# Substitutions in a minibinder against DmlR

The starting design is a 68-residue minibinder that lays four β-strands and their loops against a patch of helices and loops on DmlR, a bacterial HTH-type transcriptional regulator. All structures and changes in binding described here come from computation, not experiment.

Target sequence: MDRLRAYEVFVTVVSRGSFTRAADALETSPANVTRYMNELEAHLGTRLLNRTSRRLSLTEGGETLYARCKSILDDVAETEGLVSSASVEPRGRLRINAPVSFGILHLAPLWPEFMRKYPGVELDVALIDRVVDIVEEGYDLAIRISRAGSTSHAARKLATSRNILCASPEYLARCGYPATPADLIEHQCIGYSYAATGDEWQLMDRERKPHTVKVNCHMHTNNGDTARAAALAGQGVIWQPTFLIGNDLRTGKLVQVLPDYRLPDIDVLAVYPSRRHLSAKIRAMVDFLVDAFGGVPPWDRDEGG

Starting binder sequence: MKSIEELEKMSLDELYKYFKENKEEFSNIYKSKETGAVVSTYIDENGDLILLLKEPGSKKIKRLKRRR

Structure prediction before any mutation:
């Protein structure tokens, strides 16, 4: 059995919604399409299509195979295009996972230009602050925030951002200005729900000596925008990146605390499944993002203070 | 804008009133109902954001500048 041809027949039957229409598209007979489908089901030991009389529907196994076969056939076409003198144009659905704040502030403004450059690509953007398994969730690309200097083989660094401790002027008037990391024990802080060290905040002094404080968090959130809103409302001290709160620092709506202490920087990474080669759509997006964030990141350009 | 020394001679209520009367120069003006402390921000001649904070019982105004 020609396995790739059988996959192509299966995908075409599903996408066209009938054996007859698939046969026309594949320039073959309905009987031949049926033969390929029967052989494929026999090979896999399961049915892929339900035996309903009214319209074509997929079994659970059929749904799984359909999603995977589309990716497999795309990879075959890209591979053959790389070998031949003709390049494969970036096309198809590109599923992107990103953090909510970064996605809104720094990715969404870029999508119009990307879609103009690559009209064959349909973007499917999911903004989720929880770290998801990109393979299990079926994403082609994820934007990840991680500690600076931490990377995997399947990642491209897009930018670096500083972390800043800050609070509103109103909060500082009400609760006082913390002079040392130890003073944070007397302050209200907003914590991150998924922090590996919990509510332990580590700051580095000018001599690069660590100071670790277990802070009091009356609120935890998995979302930077929620933490920002709480801080703007005077509810406490936050630990957040400049890509999120840079404008608030510029306008003085949030003010840095403990400026003689340094927080670990973060990297913004493009992360993709570990494959032998990237598809054209993933490569196009990664290169586009690398170019867009090249040089000084927007949140670090002329911050005004 | 009055000098920092002039501002330090003001009571908390006088300082709050001064900031409110000079909103062209000062932003983010608050007075704490709990403590009476007064805060504002302004942009200095170098374009840097400066926090001014006067706490109850203190004759000094804390002048705090963001560190890069």

At the centre, binder residues A37, V39, L51 and L53 cover a nonpolar patch formed by target P169, A173 and V255. Binder Y30, S32, E34 and T35 follow the target helix from E170 to R174, while binder N28 hydrogen-bonds to the backbone of target T251 and G252. Near the binder's C-terminus, L64 rests on target Y177, and R66 and R67 lie beside target Q256.

Each variant is made from the best design so far, called the template, and compared with it. Substitutions always refer to the binder.

## 1. L64I

Next to the starting design, the L64I variant is predicted to bind the target far better. Both side chains pack from strand 4 against target Y177. Isoleucine branches at its β-carbon and favors strands, so it may steady this edge of the sheet, although the contacts alone do not explain so large a gain. L64I is carried forward in the new template.

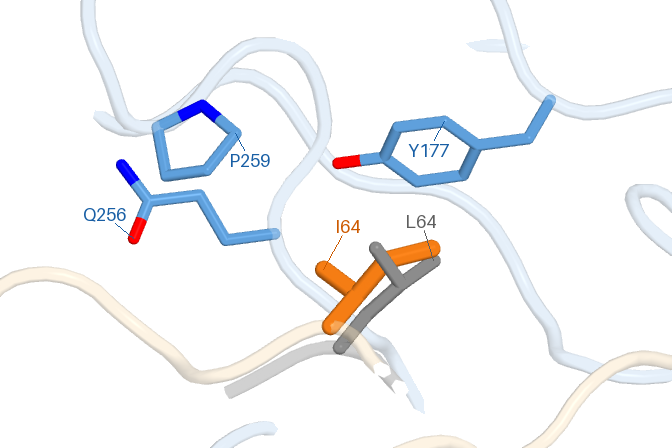
L64I beside target Y177, Q256 and P259, with the old side chain in gray, the new one in orange and target residues in blue. Here and below, any dashes link polar atoms that lie close in one sampled model; some don't hold up in repeat predictions, and the text doesn't count them.

## 2. L51R and E55K

The L51R/E55K variant will presumably show much weaker binding than the template. L51, on strand 3, packs against target V255, whereas loop residue E55 only grazes target G176 and Y177. The variant has no reliable modelled placement. Burying arginine in a nonpolar patch is a likely cost, but it cannot be separated from the charge reversal at position 55.

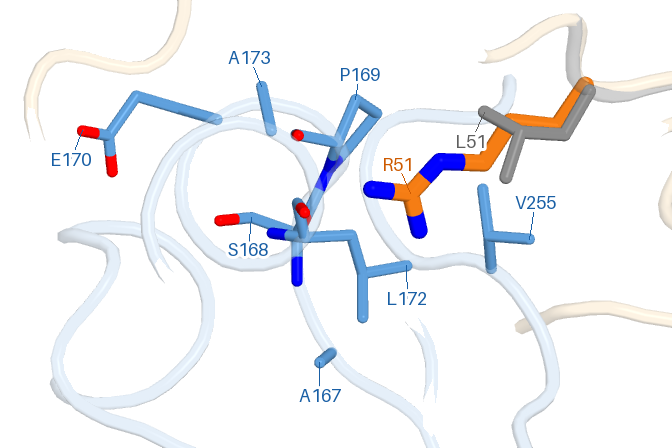
L51R, with the variant laid onto the template's pose, near target P169, L172, A173 and V255.

## 3. N28E

With N28E present, the binder's hold on the target is expected to loosen sharply. In the template, loop residue N28 touches target P169 and hydrogen-bonds to the backbone of target T251 and G252. The variant finds no dependable binding position, perhaps because a negative charge is poorly tolerated near backbone carbonyls.

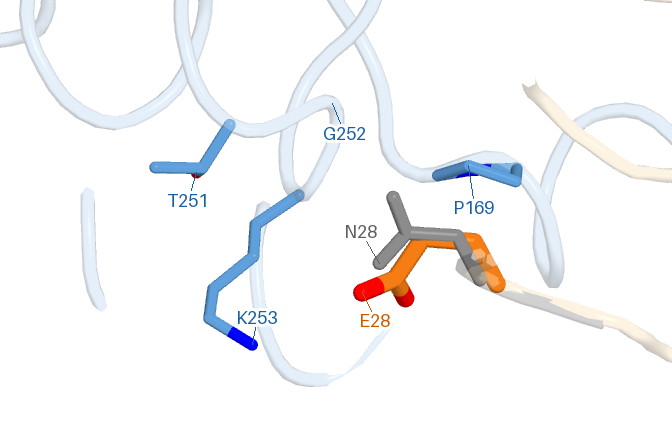
N28E beside target P169, T251 and G252.

## 4. R67E

The R67E form of the binder is predicted to grip the target less tightly. R67, in the tail, lies near target R206 and R262, so glutamate might seem a better electrostatic match. E67 keeps contact with target Q256 and P259, but loses the hydrogen bonds to target R162 and D260 and the packing against R262. These losses apparently outweigh any relief from repulsion.

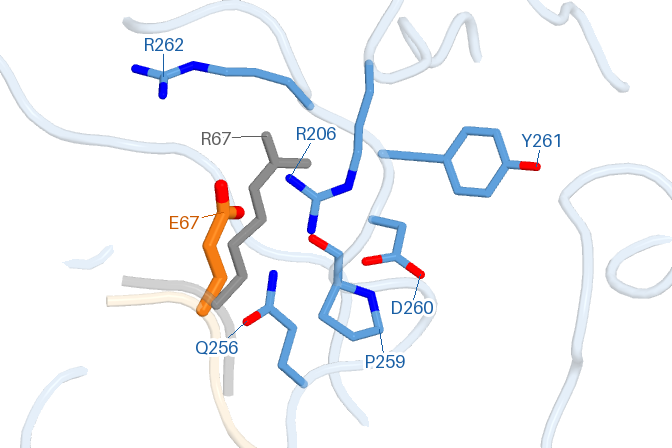
R67E among target R206, Q256, P259, D260 and R262.

## 5. E55Y and K62Y

Compared with the template, the E55Y/K62Y variant is computed to bind worse. Both original residues only skim the target. Y55 packs against target A173 and G176 and hydrogen-bonds to the backbone of L172 and Y177, while Y62, on strand 4, makes no lasting contact. The added contacts do not explain the decline, and neither substitution can be singled out.

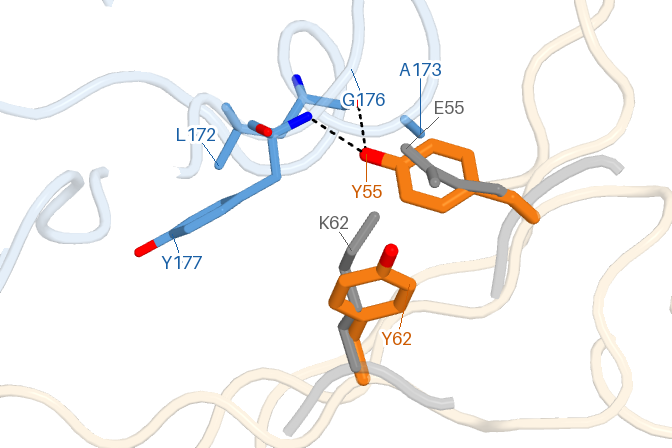
E55Y and K62Y near target L172, A173, G176 and Y177.

## 6. K65A and R68I

The K65A/R68I variant is expected to show weaker binding than the template. K65, on strand 4, scarcely reaches target P259, but the terminal R68 forms a salt bridge with target D302. A65 has no stable contact, I68 merely brushes target R250, and neighbouring binder R67 loses its hold on target Q256 and P259. Together, the substitutions probably loosen the tail.

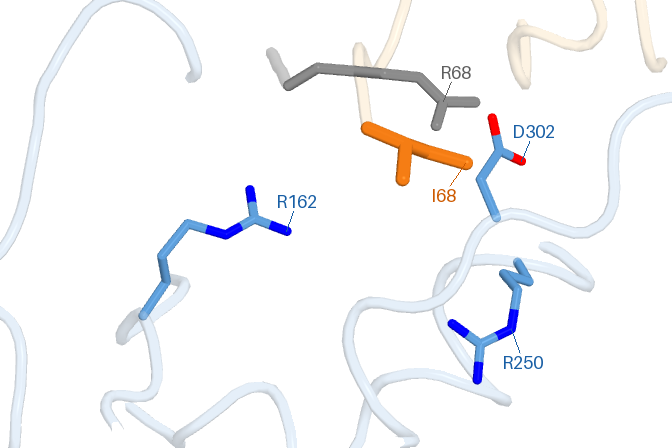
R68I with target R162, R250 and D302.

## 7. V39A

Once V39A is present, the binder's predicted hold loosens. From strand 2, valine spans target P169 and A173, whereas alanine reaches only P169. Removing two methyl groups probably leaves a gap in the nonpolar centre of the interface.

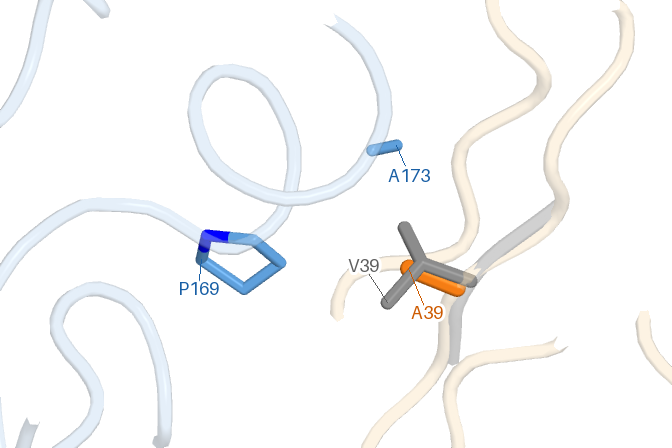
V39A facing target P169 and A173.

## 8. K65D and R66L

The K65D/R66L form is modelled to grip the target far less tightly. On strand 4, K65 makes little contact, while R66 packs against target L249 and Q256 near the positive charge of target R162. No convincing bound arrangement emerges. Aspartate is a poor strand former, and leucine offers no side-chain hydrogen bonds, so either could contribute.

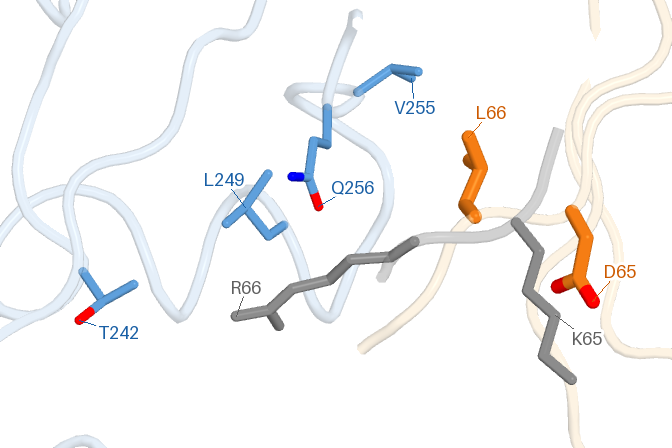
R66L and K65D near target L249, V255 and Q256.

## 9. S32N

Next to the template, the S32N variant is predicted to bind far worse. The small serine on strand 1 sits against target A173. Asparagine contacts target R174 instead, while binder E34 loses its packing on R174 and binder T35 its hydrogen bond to the A173 backbone. The larger side chain seems to displace the adjoining loop.

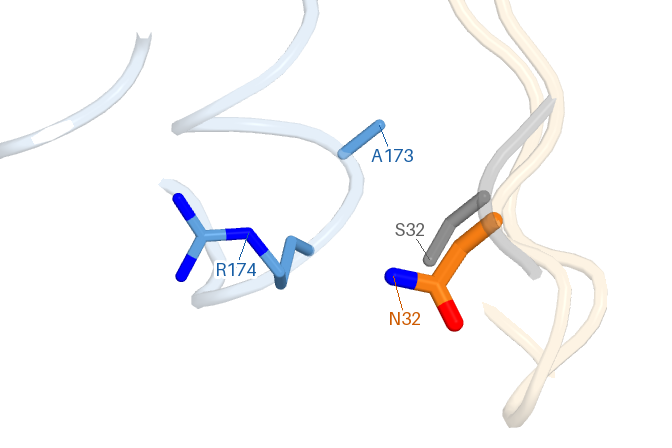
S32N beside target A173 and R174.

## 10. Y30A and R67E

The Y30A/R67E variant will presumably bind much more weakly than the template. Y30, on strand 1, lies across target P169 and E170, while R67 ties the tail to the target around P259. The variant cannot be placed with confidence. Since R67E alone carries a smaller penalty, losing the aromatic ring probably adds to the damage.

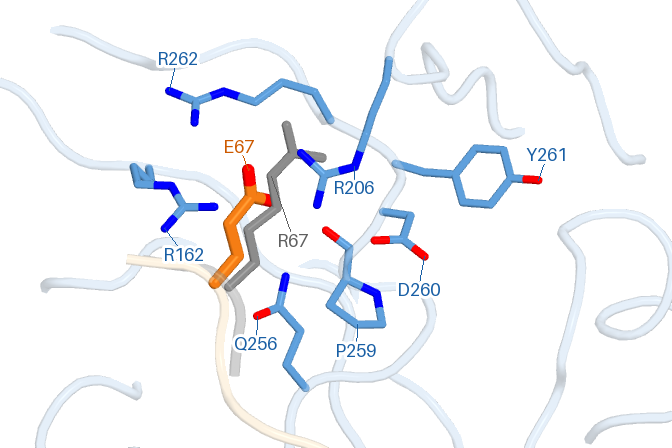
R67E with target R162, Q256, P259, D260 and R262.

## 11. A37K and L53M

Provided A37K and L53M are both present, the computed hold loosens greatly. Both original residues, on strands 2 and 3, pack against target A173. K37 keeps that contact, while M53 shifts to target L172 and Y177. Longer side chains may crowd the sheet's close approach to the helix, though their separate effects are unknown.

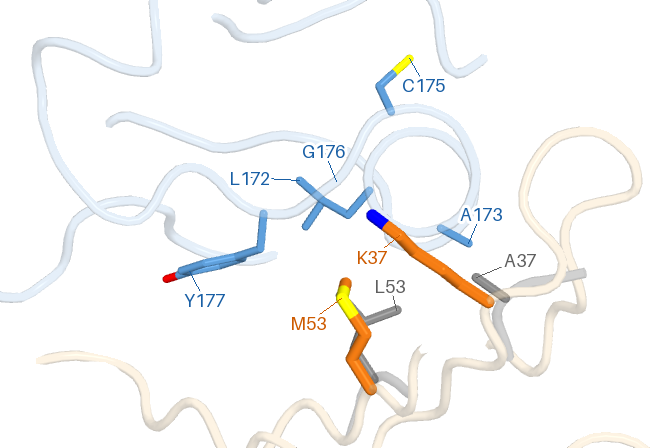
L53M and A37K around target L172, A173 and Y177.

## 12. R66Q

The R66Q form is predicted to grip the target more tightly. Arginine packs against target L249 and Q256, whereas glutamine hydrogen-bonds to the backbone of both. The neutral amide also removes a positive charge near target R162, and both effects plausibly help. R66Q joins L64I in the template.

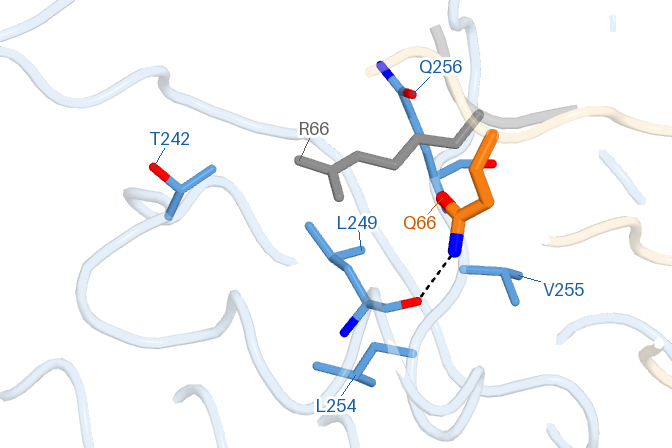
R66Q beside target L249, L254, V255 and Q256.

## 13. N28S

Against the updated template, the N28S variant is computed to bind far worse. It has no well-defined position on the target. Serine is polar but shorter than asparagine, and probably cannot span the space between target P169 and the T251–G252 turn.

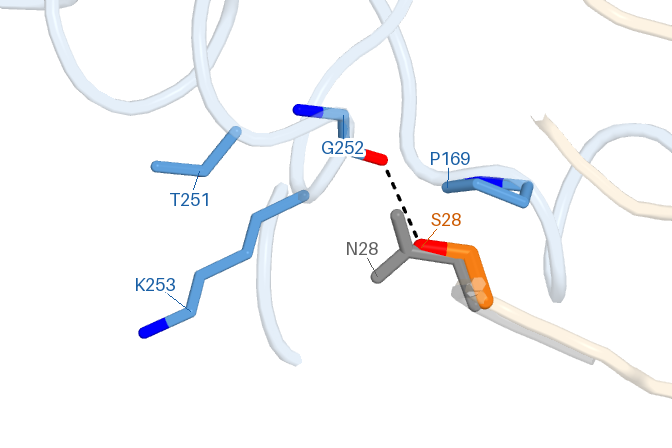
N28S near target P169, T251 and G252.

## 14. T41L

The T41L variant is expected to show much weaker binding than the template. Threonine, on strand 2, lightly touches target P169, T251, G252 and V255. Leucine packs against P169 and V255, but binder N28 loses its P169 contact and its hydrogen bond to G252, and binder L49 also leaves G252. The extra bulk appears to gain contact at its neighbours' expense.

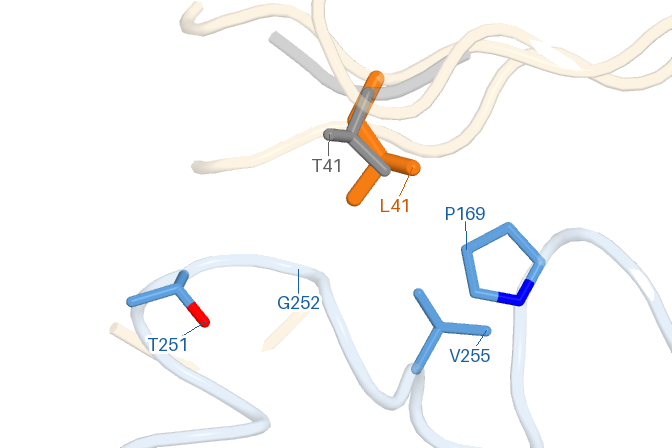
T41L among target P169, T251, G252 and V255.

## 15. N28G

With N28G in place, the binder's hold is predicted to loosen markedly. Glycine has no side chain to replace asparagine's contacts with target P169, T251 and G252, and no trustworthy pose results. An unfilled space and a more flexible loop are both plausible causes.

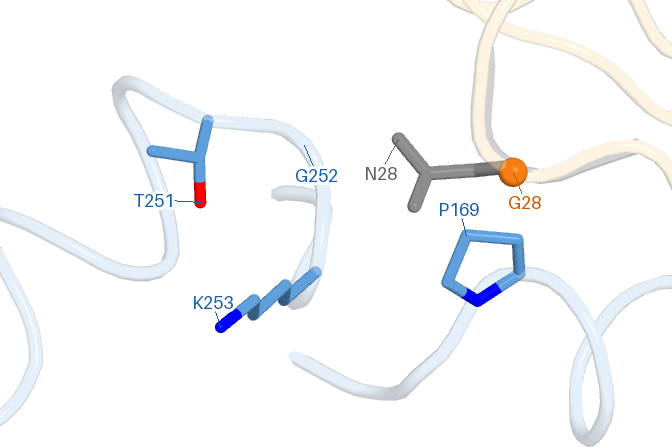
N28G facing target P169, T251 and G252.

## 16. Y30W and L53N

The Y30W/L53N form is modelled to grip the target much less tightly. In this template, Y30 packs against target E170 and A173, and L53 also meets A173. The variant's placement is uncertain. Tryptophan may be too bulky, or asparagine too polar for the patch, but the pair does not distinguish these explanations.

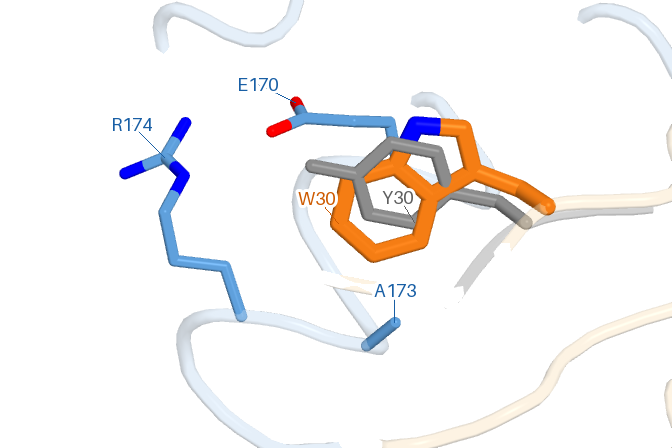
Y30W beside target E170, A173 and R174.

## 17. N28H and A37G

Next to the template, the N28H/A37G variant is predicted to bind better. H28 packs against target P169 and G252 without asparagine's hydrogen bonds, so those bonds appear dispensable here. G37 retains only a faint contact with target A173. Binder Y30 and S32 shift from A173 to target P169 and R174, respectively, and binder E34 gains a salt bridge with R174. The sheet may settle more favorably against the helix, but neither substitution can take sole credit. Both are kept.

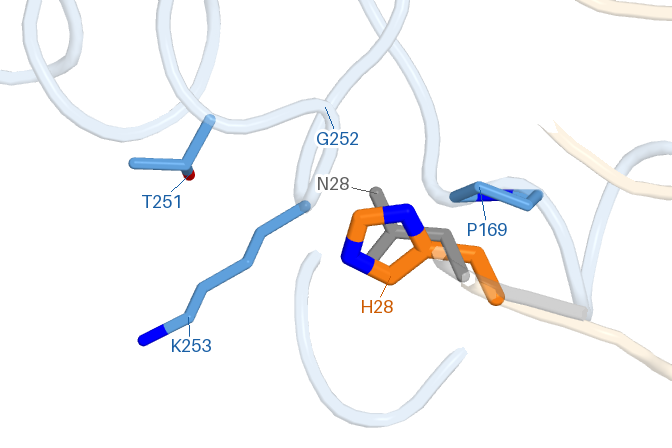
N28H beside target P169, T251 and G252.

## What the target asks of a binder

The best design combines N28H, A37G, L64I and R66Q. It is predicted to bind far better than the starting design, with a confidently modelled interface.

Final binder sequence: MKSIEELEKMSLDELYKYFKENKEEFSHIYKSKETGGVVSTYIDENGDLILLLKEPGSKKIKRIKQRR

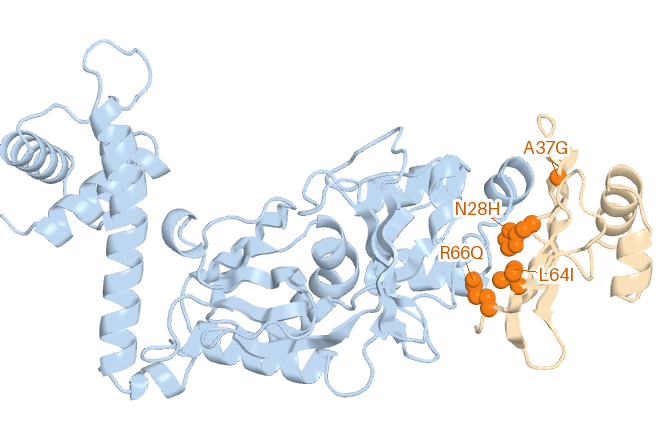
The whole final complex, with the target in pale blue, the binder in pale orange and side chains that differ from the start as orange spheres.

The predictions favor a nonpolar centre, with binder V39 and L51 covering target P169, A173 and V255, and binder L53 and β-branched I64 meeting target Y177. Along the target helix, they favor keeping tyrosine at binder position 30 and small residues at 32 and 37, with binder E34 reaching target R174. Binder position 28 appears to need an uncharged polar side chain large enough to span target P169 and G252, such as asparagine or, alongside G37, histidine. At binder position 66, a neutral amide suits the target's exposed backbone.

The predictions disfavor added bulk at binder positions 32 and 41, a smaller residue at 39, and glutamate at 28 or 67. Paired substitutions also suggest avoiding charged or polar replacements for the binder's central leucines. A new contact seems worth having only when the surrounding interface can accommodate it.